Side-chain replacements in an antibody Fv against a phosphopantetheine-binding protein

Target, a phosphopantetheine-binding protein from Bacteroidota: MNETELKKIILQSLKKVAPDTNPEILQAGDKIREKLDMDSFDALRFIVELNEKTGVDIPEEDYWKIVTLKDLMHYIMKK

Starting Fv: VH: QVQLVQSGAEVKKPGASVKVSCKASGYTITDDGINWVRQAPGQGLEWMGWILPELGLTNYAQKVQGRVTMTADTSTSTAYMDLRSLRSDDTAVYYCARLEIRTPDSNNWVWGQGTTVTVSS VL: DIVMTQTPLSLSVTPGQPASISCKSSQSPSYNDANISLYWYLQKPGQPPQLLIYKASNRASGVPDRFSGSGSGTDFTLKISRVEAEDVGIYYCMQSLYDPVTFGQGTKVEIK

In silico complex, binder last:
């Protein structure tokens, strides 16, 4: 999976779990939850959706590694 | 209809443990999350954490971190909350509540009836 | 932890009259006011809580239009335009933006 395909999956997953947001405005350095005003349960739903679409499990101890769009993409690409 | 039925009232001494059960019917427990919330006498609601039975993921409130374990048995559609090293300020009604994970929602949880846990000497 | 402060803590209302409940948060439940993670619940006597208002101002499914939520920043209000006997209970605000999720102390509404 290349970077362009992964970004598309991430943005689609964000739109599915937080349909009142506009994930298309995210830039690589943006903090996802802060930029999109996502709460704790939106974040949980997003982790579940990513697992379904990518097969990547993100344990709670790694949540600090996926704060920005760039960090999340790097985390998933390494898996 | 979706229903959560909790285990009966418990009386415990300080230092003991309690395990509250929450049996789900009308849906498959692996499809969603389960929140645990408690309410001390005359106090407001306090969120304790959640479990995602399908992925085995948990998230605990810092105040109870280290003393709580949340589990689920998918074969019996039952979630459990185990609170250890009980103190008198753990006296509360304990609720489980279903959180829909697979669909966007408004945090409209389906709640169990509550389980009274009394911790006294 | 984010402290949610409700006022009043108790409210006695003549049937058919309005009621208003304030909820103040120690930190805004929104990063940019576009999506406010502020909720109102009613706990009727002998029942678990039920959702009334989500995202500060949206009524949950099946909730009568006499209930309305408003506010932004750190100040939020639940209004009941005409209190009915079935509205008796304890009302809670909740924020879910910051971990841990926190509730207000509750406002008990009674019919006098």
């Amino acid at each position: 999976m290349n970077e362009t395909e992964l970004k598309k999956i991430i943005l689609q997953s964000l739109k599915k779990v937080a349909p009142d947001t506009n994930p298309e405005i995210l830039q690589a350095g943006d903090k996802i939850r802060e930029k999109l005003d996502m709460d704790s349960f939106d974040a949980l739903r997003f982790i579940v959706e990513l697992n379904e679409k990518t097969g990547v499990d993100i344990p709670e101890e790694d949540y600090w590694k996926i704060v920005t769009l760039k960090d999340l993409m790097h985390y998933i690409m390494k898996k | 209809q979706v229903q959560l039925v909790q285990s009966g009232a418990e009386v415990k001494k300080p230092g003991a443990s309690v395990k509250v059960s929450c049996k789900a019917s009308g849906y498959t427990i692996t499809d969603d999350g389960i929140n645990w919330v408690r309410q001390a006498p005359g106090q407001g609601l306090e969120w304790m954490g959640w479990i995602l039975p399908e992925l085995g993921l948990t998230n605990y409130a810092q105040k109870v971190q280290g003393r709580v374990t949340m589990t689920a048995d998918t074969s019996t559609s039952t979630a459990y909350m185990d609170l250890r090293s009980l103190r008198s300020d753990d006296t509360a009604v304990y609720y489980c509540a279903r959180l829909e994970i697979r669909t966007p929602d408004s945090n409209n949880w389906v709640w169990g009836q509550g389980t009274t846990v009394t911790v006294s000497s | 932890d984010i402290v949610m402060t409700q006022t009043p803590l108790s409210l006695s209302v003549t049937p058919g009259q309005p009621a208003s409940i304030s909820c103040k948060s120690s930190q805004s439940p929104s990063y940019n006011d576009a999506n406010i993670s502020l909720y109102w619940y009613l706990q009727k006597p002998g029942q678990p809580p039920q959702l009334l208002i989500y995202k500060a101002s949206n009524r949950a499914s099946g909730v009568p239009d006499r209930f309305s939520g408003s506010g932004s920043g750190t100040d939020f209000t639940l209004k009941i335009s005409r209190v009915e006997a079935e509205d008796v209970g304890i009302y809670y605000c909740m924020q879910s933006l910051y971990d841990p999720v926190t509730f207000g102390q509750g406002t008990k509404v009674e019919i006098k």

The site had two neighbouring parts. VH covered a helix bearing the target's Phe41, Leu44, Arg45, Val48 and Glu52, while VL gathered around the acidic loop containing Asp37 and Asp39. Binder residues are labelled VH or VL throughout, unlabelled residues are the target's, and numbering is sequential along each chain. All structures and outcomes here were predicted by computation, and none was tested in an experiment.

Applied to the starting design, VH I101W was predicted to disfavor binding strongly. VH Ile101, in CDR-H3, had rested against Leu44, Arg45 and Val48. The mutant could not be placed reliably on the target, possibly because tryptophan was too bulky for this spot.

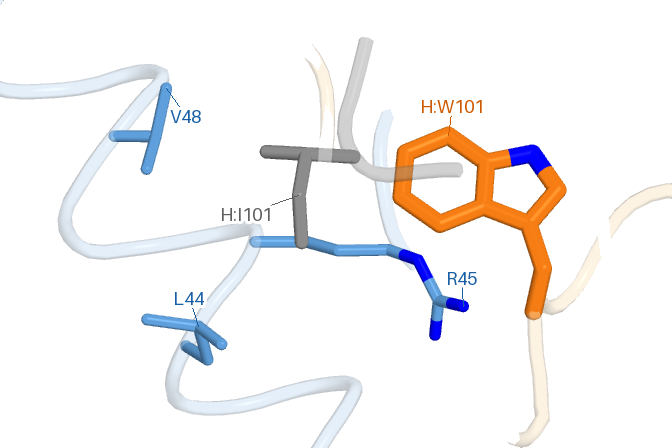
VH I101W laid onto the earlier pose, with the old side chain gray, the new one orange, and target Leu44, Arg45 and Val48 blue. Each close-up shows one of several predicted models, with close polar atoms joined by dashes; the text follows the consensus of the predictions, so the two can differ.

In terms of predicted binding, VL Y98L was an improvement over the starting design and was carried forward. The CDR-L3 tyrosine had only grazed Ser40, and leucine brushed Arg33 and Ser40. Next door, VL Leu97 gained a backbone-to-backbone hydrogen bond with Ser40, suggesting that the smaller residue let the loop settle better.

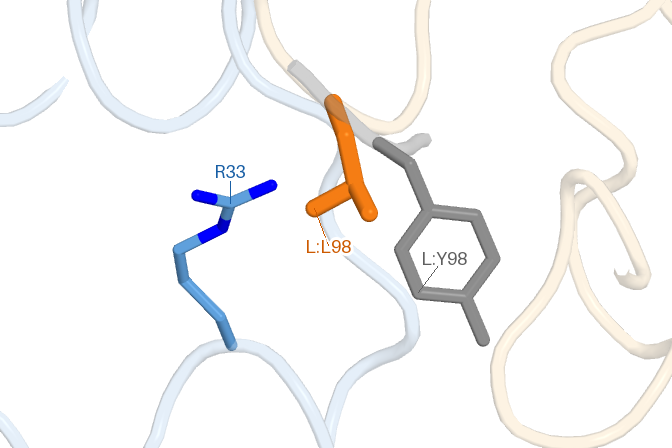
VL Y98L beside target Arg33.

Swapped into the best design so far, VH I101G severely impaired modelled binding. Glycine removed the side chain that had covered Leu44, Arg45 and Val48, and no dependable binding mode emerged. Lost hydrophobic contact and a looser loop were both plausible causes.

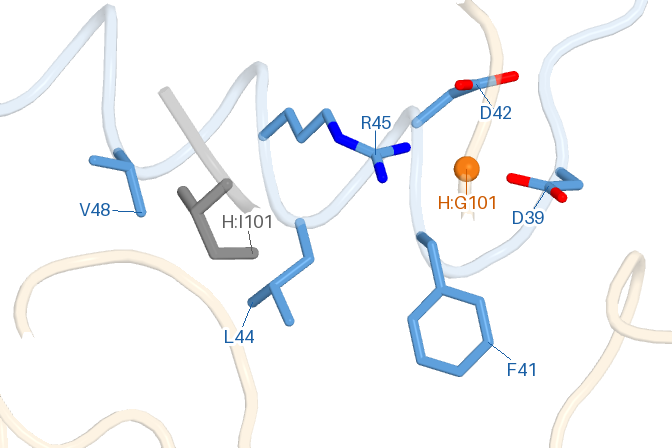
VH I101G laid onto the earlier pose, near target Leu44, Arg45 and Val48.

Following VL L97E, the target was expected to be bound far worse than by the best design so far. VL Leu97 had lain against Asp39 while its backbone hydrogen-bonded to Arg33 and Ser40. The mutant's placement was uncertain, but glutamate would have traded a nonpolar contact for a charge beside the acidic loop.

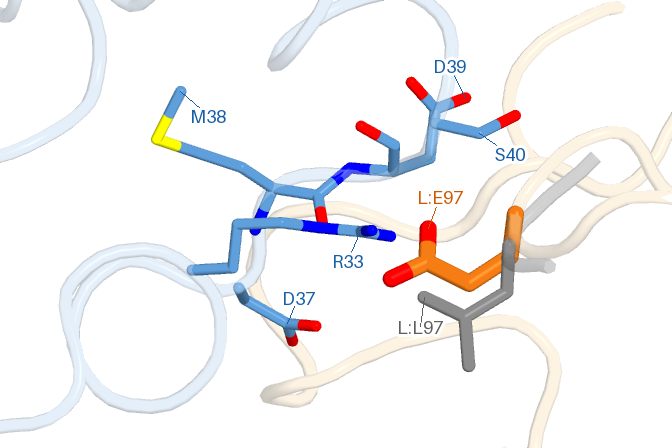
VL L97E laid onto the earlier pose, near target Arg33, Asp37, Asp39 and Ser40.

VL Y31L was expected to lower affinity for the target. In CDR-L1, VL Tyr31 had stretched across Arg33, Glu34 and Asp37, with a backbone hydrogen bond to Asp37. The mutant gave no trustworthy complex, perhaps because leucine could not reproduce the broad, flat surface of the ring.

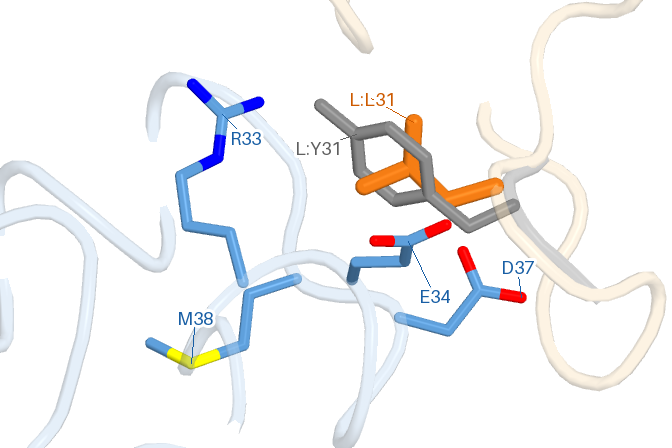
VL Y31L with target Arg33, Glu34, Asp37 and Met38.

VH I101F yielded a binder predicted to grip the target less firmly than the best design so far. Phenylalanine still touched Leu44, Arg45 and Val48, but VH Arg102 lost its salt bridge to Glu52 and VH Pro104 lost contact with Pro19. The ring apparently fitted at the expense of the rest of CDR-H3.

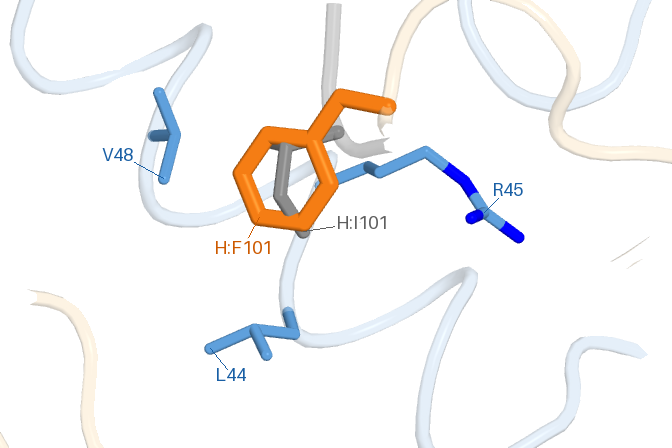
VH I101F with target Leu44, Arg45 and Val48.

Applied to the best design so far, VL Y31R strongly disfavored computed binding. No reliable arrangement replaced the tyrosine's contacts with Arg33, Glu34 and Asp37. Although arginine might have seemed suited to the acidic residues, it removed the ring and may have been repelled by Arg33.

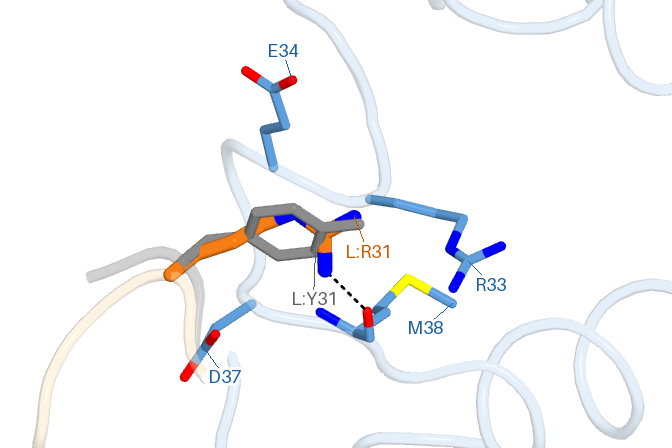
VL Y31R with target Arg33, Glu34, Asp37 and Met38.

For predicted binding, VL S96T was a large improvement over the best design so far and was kept. Like serine, threonine at this CDR-L3 position hydrogen-bonded to Asp39, held Ser40 through its backbone and touched Phe41. The unchanged contacts did not explain the gain, though the added methyl group may have tightened the fit or steadied the hydroxyl.

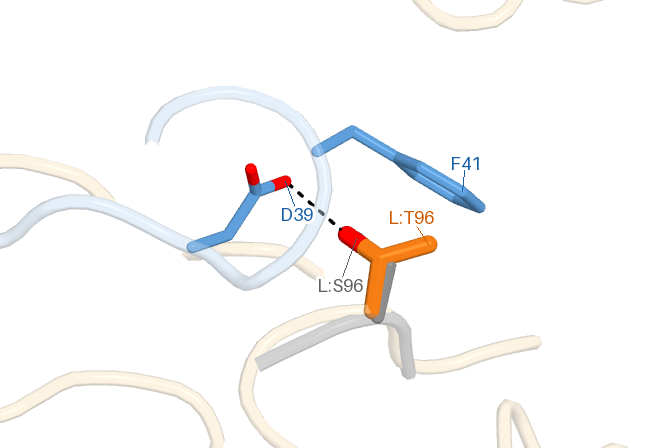
VL S96T with target Asp39 and Phe41.

Introduced into the best design so far, VH I101A greatly impaired predicted binding. Alanine was probably too short to span Leu44, Arg45 and Val48 as isoleucine had, and the mutant found no convincing position. Since alanine lacks glycine's unusual flexibility, this pointed to lost hydrophobic bulk as a problem common to both.

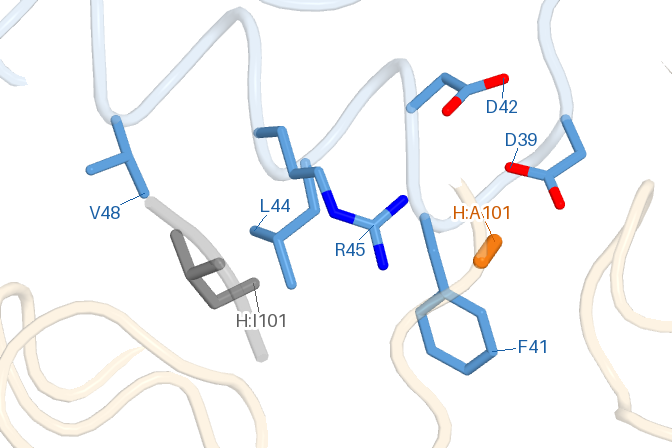
VH I101A laid onto the earlier pose, near target Leu44, Arg45 and Val48.

After VL L97R, the target was predicted to be bound worse than by the best design so far. Arginine kept the backbone hydrogen bond to Arg33 but gave up leucine's contact with Asp39 and its backbone bond to Ser40. It formed no compensating salt bridge with the acidic loop.

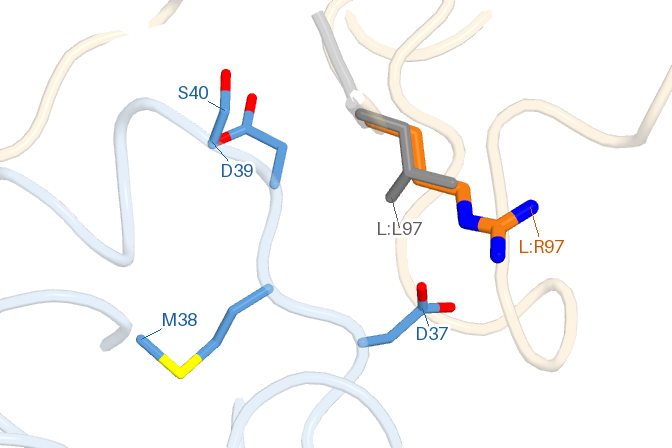
VL L97R with target Asp37, Met38, Asp39 and Ser40.

VH L57K was expected to raise affinity for the target and was carried forward. In CDR-H2, leucine had only skimmed Ile58, Pro59 and Tyr63. Lysine formed a salt bridge with the target's Asp57 and a hydrogen bond to the Ile58 backbone, so its reach and charge probably put an underused position to work.

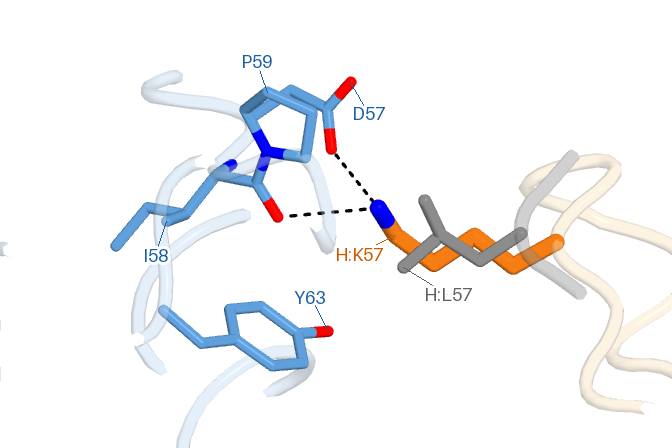
VH L57K with target Asp57, Ile58, Pro59 and Tyr63.

VL L97D gave a binder modelled to hold the target far less firmly than the best design so far. Aspartate preserved the backbone bonds to Arg33 and Ser40, but lost the Asp39 contact and put a negative charge near Asp37. VL Asp99 also lost its hydrogen bond to Ser40. These costs apparently outweighed new hydrogen bonds from VL Asn35 to Asp42 and from VL Ser37 to Asp39.

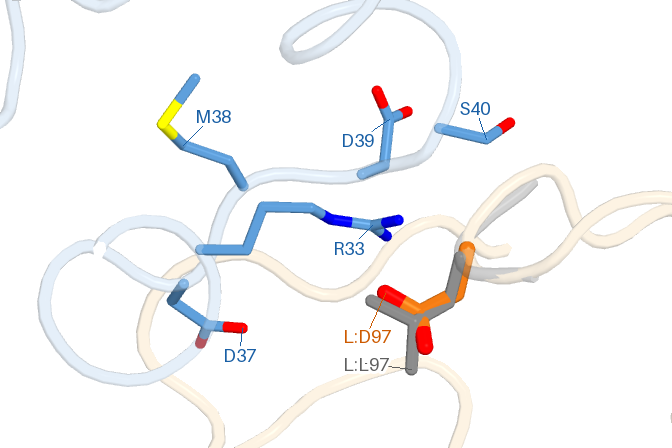
VL L97D with target Arg33, Asp37, Asp39 and Ser40.

Applied to the best design so far, VL A34R was predicted to be roughly binding-neutral and was not kept. Both residues bonded to Asp37 through the CDR-L1 backbone, which suggested that the side chain mattered little. Elsewhere, VH Ile101 lost contact with Arg45 without an evident net cost.

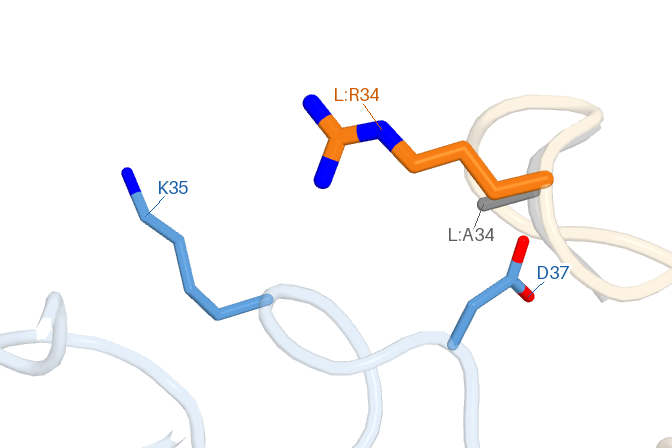
VL A34R with target Lys35 and Asp37.

In terms of computed binding, VL T96P was a step backward from the best design so far. Proline touched Asp39 and Phe41 and retained the backbone bonds to Ser40, but had no hydroxyl to offer Asp39. That missing hydrogen bond was a likely cause, although VH Ile101 also parted from Arg45.

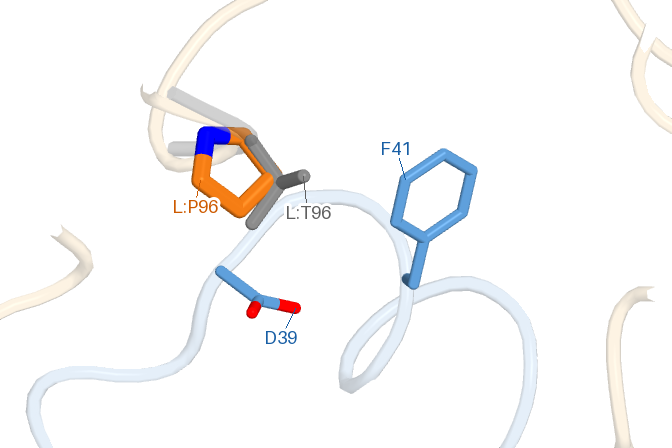
VL T96P with target Asp39 and Phe41.

Swapped into the best design so far, VL L97K sharply impaired modelled binding. Where leucine had engaged Arg33, Asp39 and Ser40, lysine left the complex poorly defined. With both signs of charge faring badly, the position appeared to depend on leucine's nonpolar fit.

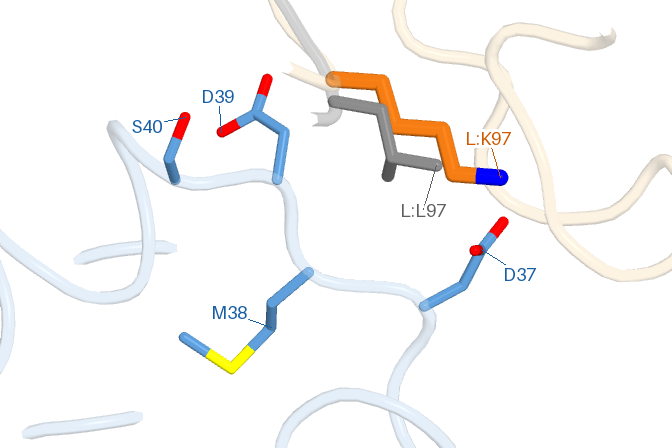
VL L97K with target Asp37, Met38, Asp39 and Ser40.

Following VL Y39R, the target was expected to be bound about as well as by the best design so far, and the replacement was set aside. The CDR-L1 tyrosine had scarcely reached the target's Asp39, and arginine made no persistent contact. VL Lys55 gained a salt bridge to Asp20 and VL Ser37 met Asp39, while VH Pro104 left Pro19, changes that may have offset one another.

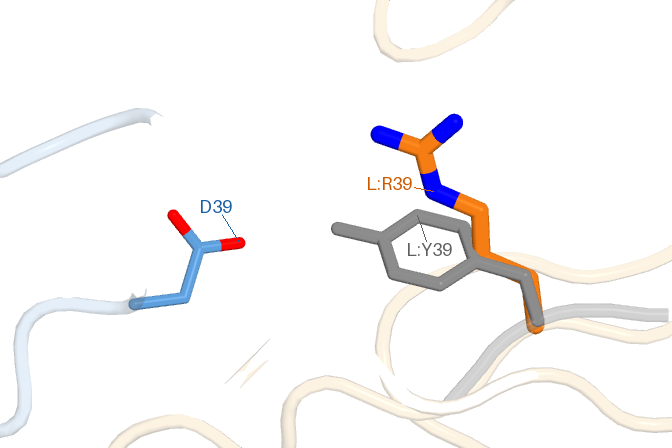
VL Y39R beside target Asp39.

VH R102S was expected to lower affinity for the target substantially. The CDR-H3 arginine had formed a salt bridge with Glu52, whereas serine found no lasting partner. The hydrogen bonds from VH Lys57 to Ile58 and from VH Glu100 to Arg45 also disappeared, as did the contact of VH Ile101 with Leu44. New contacts with Phe41 and Val48 did not compensate, suggesting that the salt bridge had helped position VH.

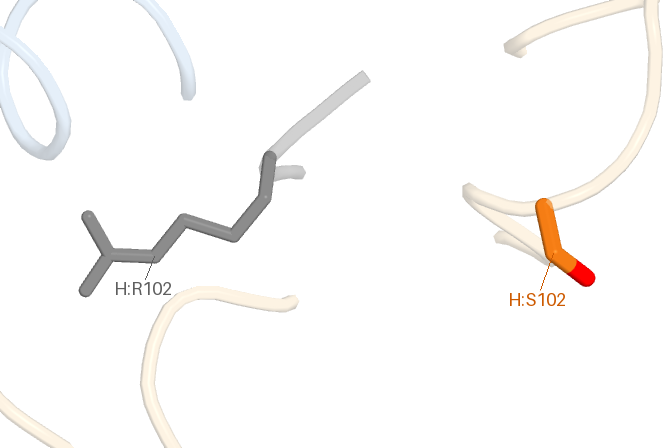
VH R102S with the old binder laid onto the new pose and no target residue close enough to be drawn.

The best design overall combined VH L57K with VL S96T/Y98L and was predicted to bind far better than the starting Fv, with a confidently modelled interface.

Final Fv: VH: QVQLVQSGAEVKKPGASVKVSCKASGYTITDDGINWVRQAPGQGLEWMGWILPELGKTNYAQKVQGRVTMTADTSTSTAYMDLRSLRSDDTAVYYCARLEIRTPDSNNWVWGQGTTVTVSS VL: DIVMTQTPLSLSVTPGQPASISCKSSQSPSYNDANISLYWYLQKPGQPPQLLIYKASNRASGVPDRFSGSGSGTDFTLKISRVEAEDVGIYYCMQTLLDPVTFGQGTKVEIK

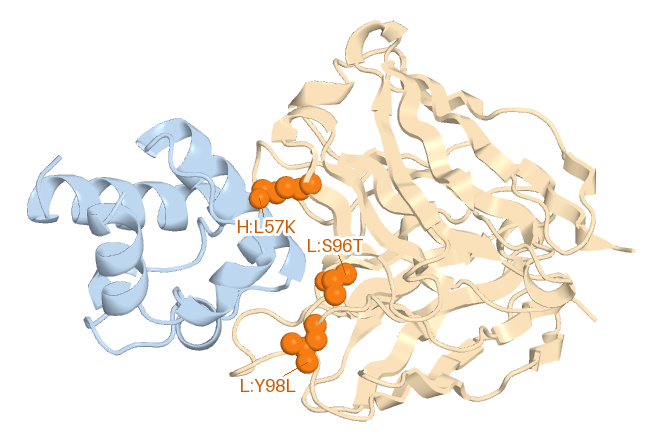
The whole final complex, with the target pale blue, the binder pale orange and the side chains that differ from the start as orange spheres.

On the helical side of this target, the predictions favored a medium-sized, branched hydrophobic residue against Leu44 and Arg45, as VH Ile101 provided. They also favored long, positively charged side chains where a salt bridge could form, with VH Arg102 facing Glu52 and VH Lys57 facing Asp57. Around the acidic loop, they favored the aromatic ring of VL Tyr31, the hydroxyl and methyl of VL Thr96, the nonpolar VL Leu97, and leucine over tyrosine at VL position 98.

The choices to avoid, by the same predictions, were tiny or aromatic residues at VH position 101, serine at VH 102, loss of the ring at VL 31, proline at VL 96 and either charge at VL 97. The acidic loop was held through hydrogen bonds, many from the backbone, and close packing, and none of the positive charges added around it improved predicted binding.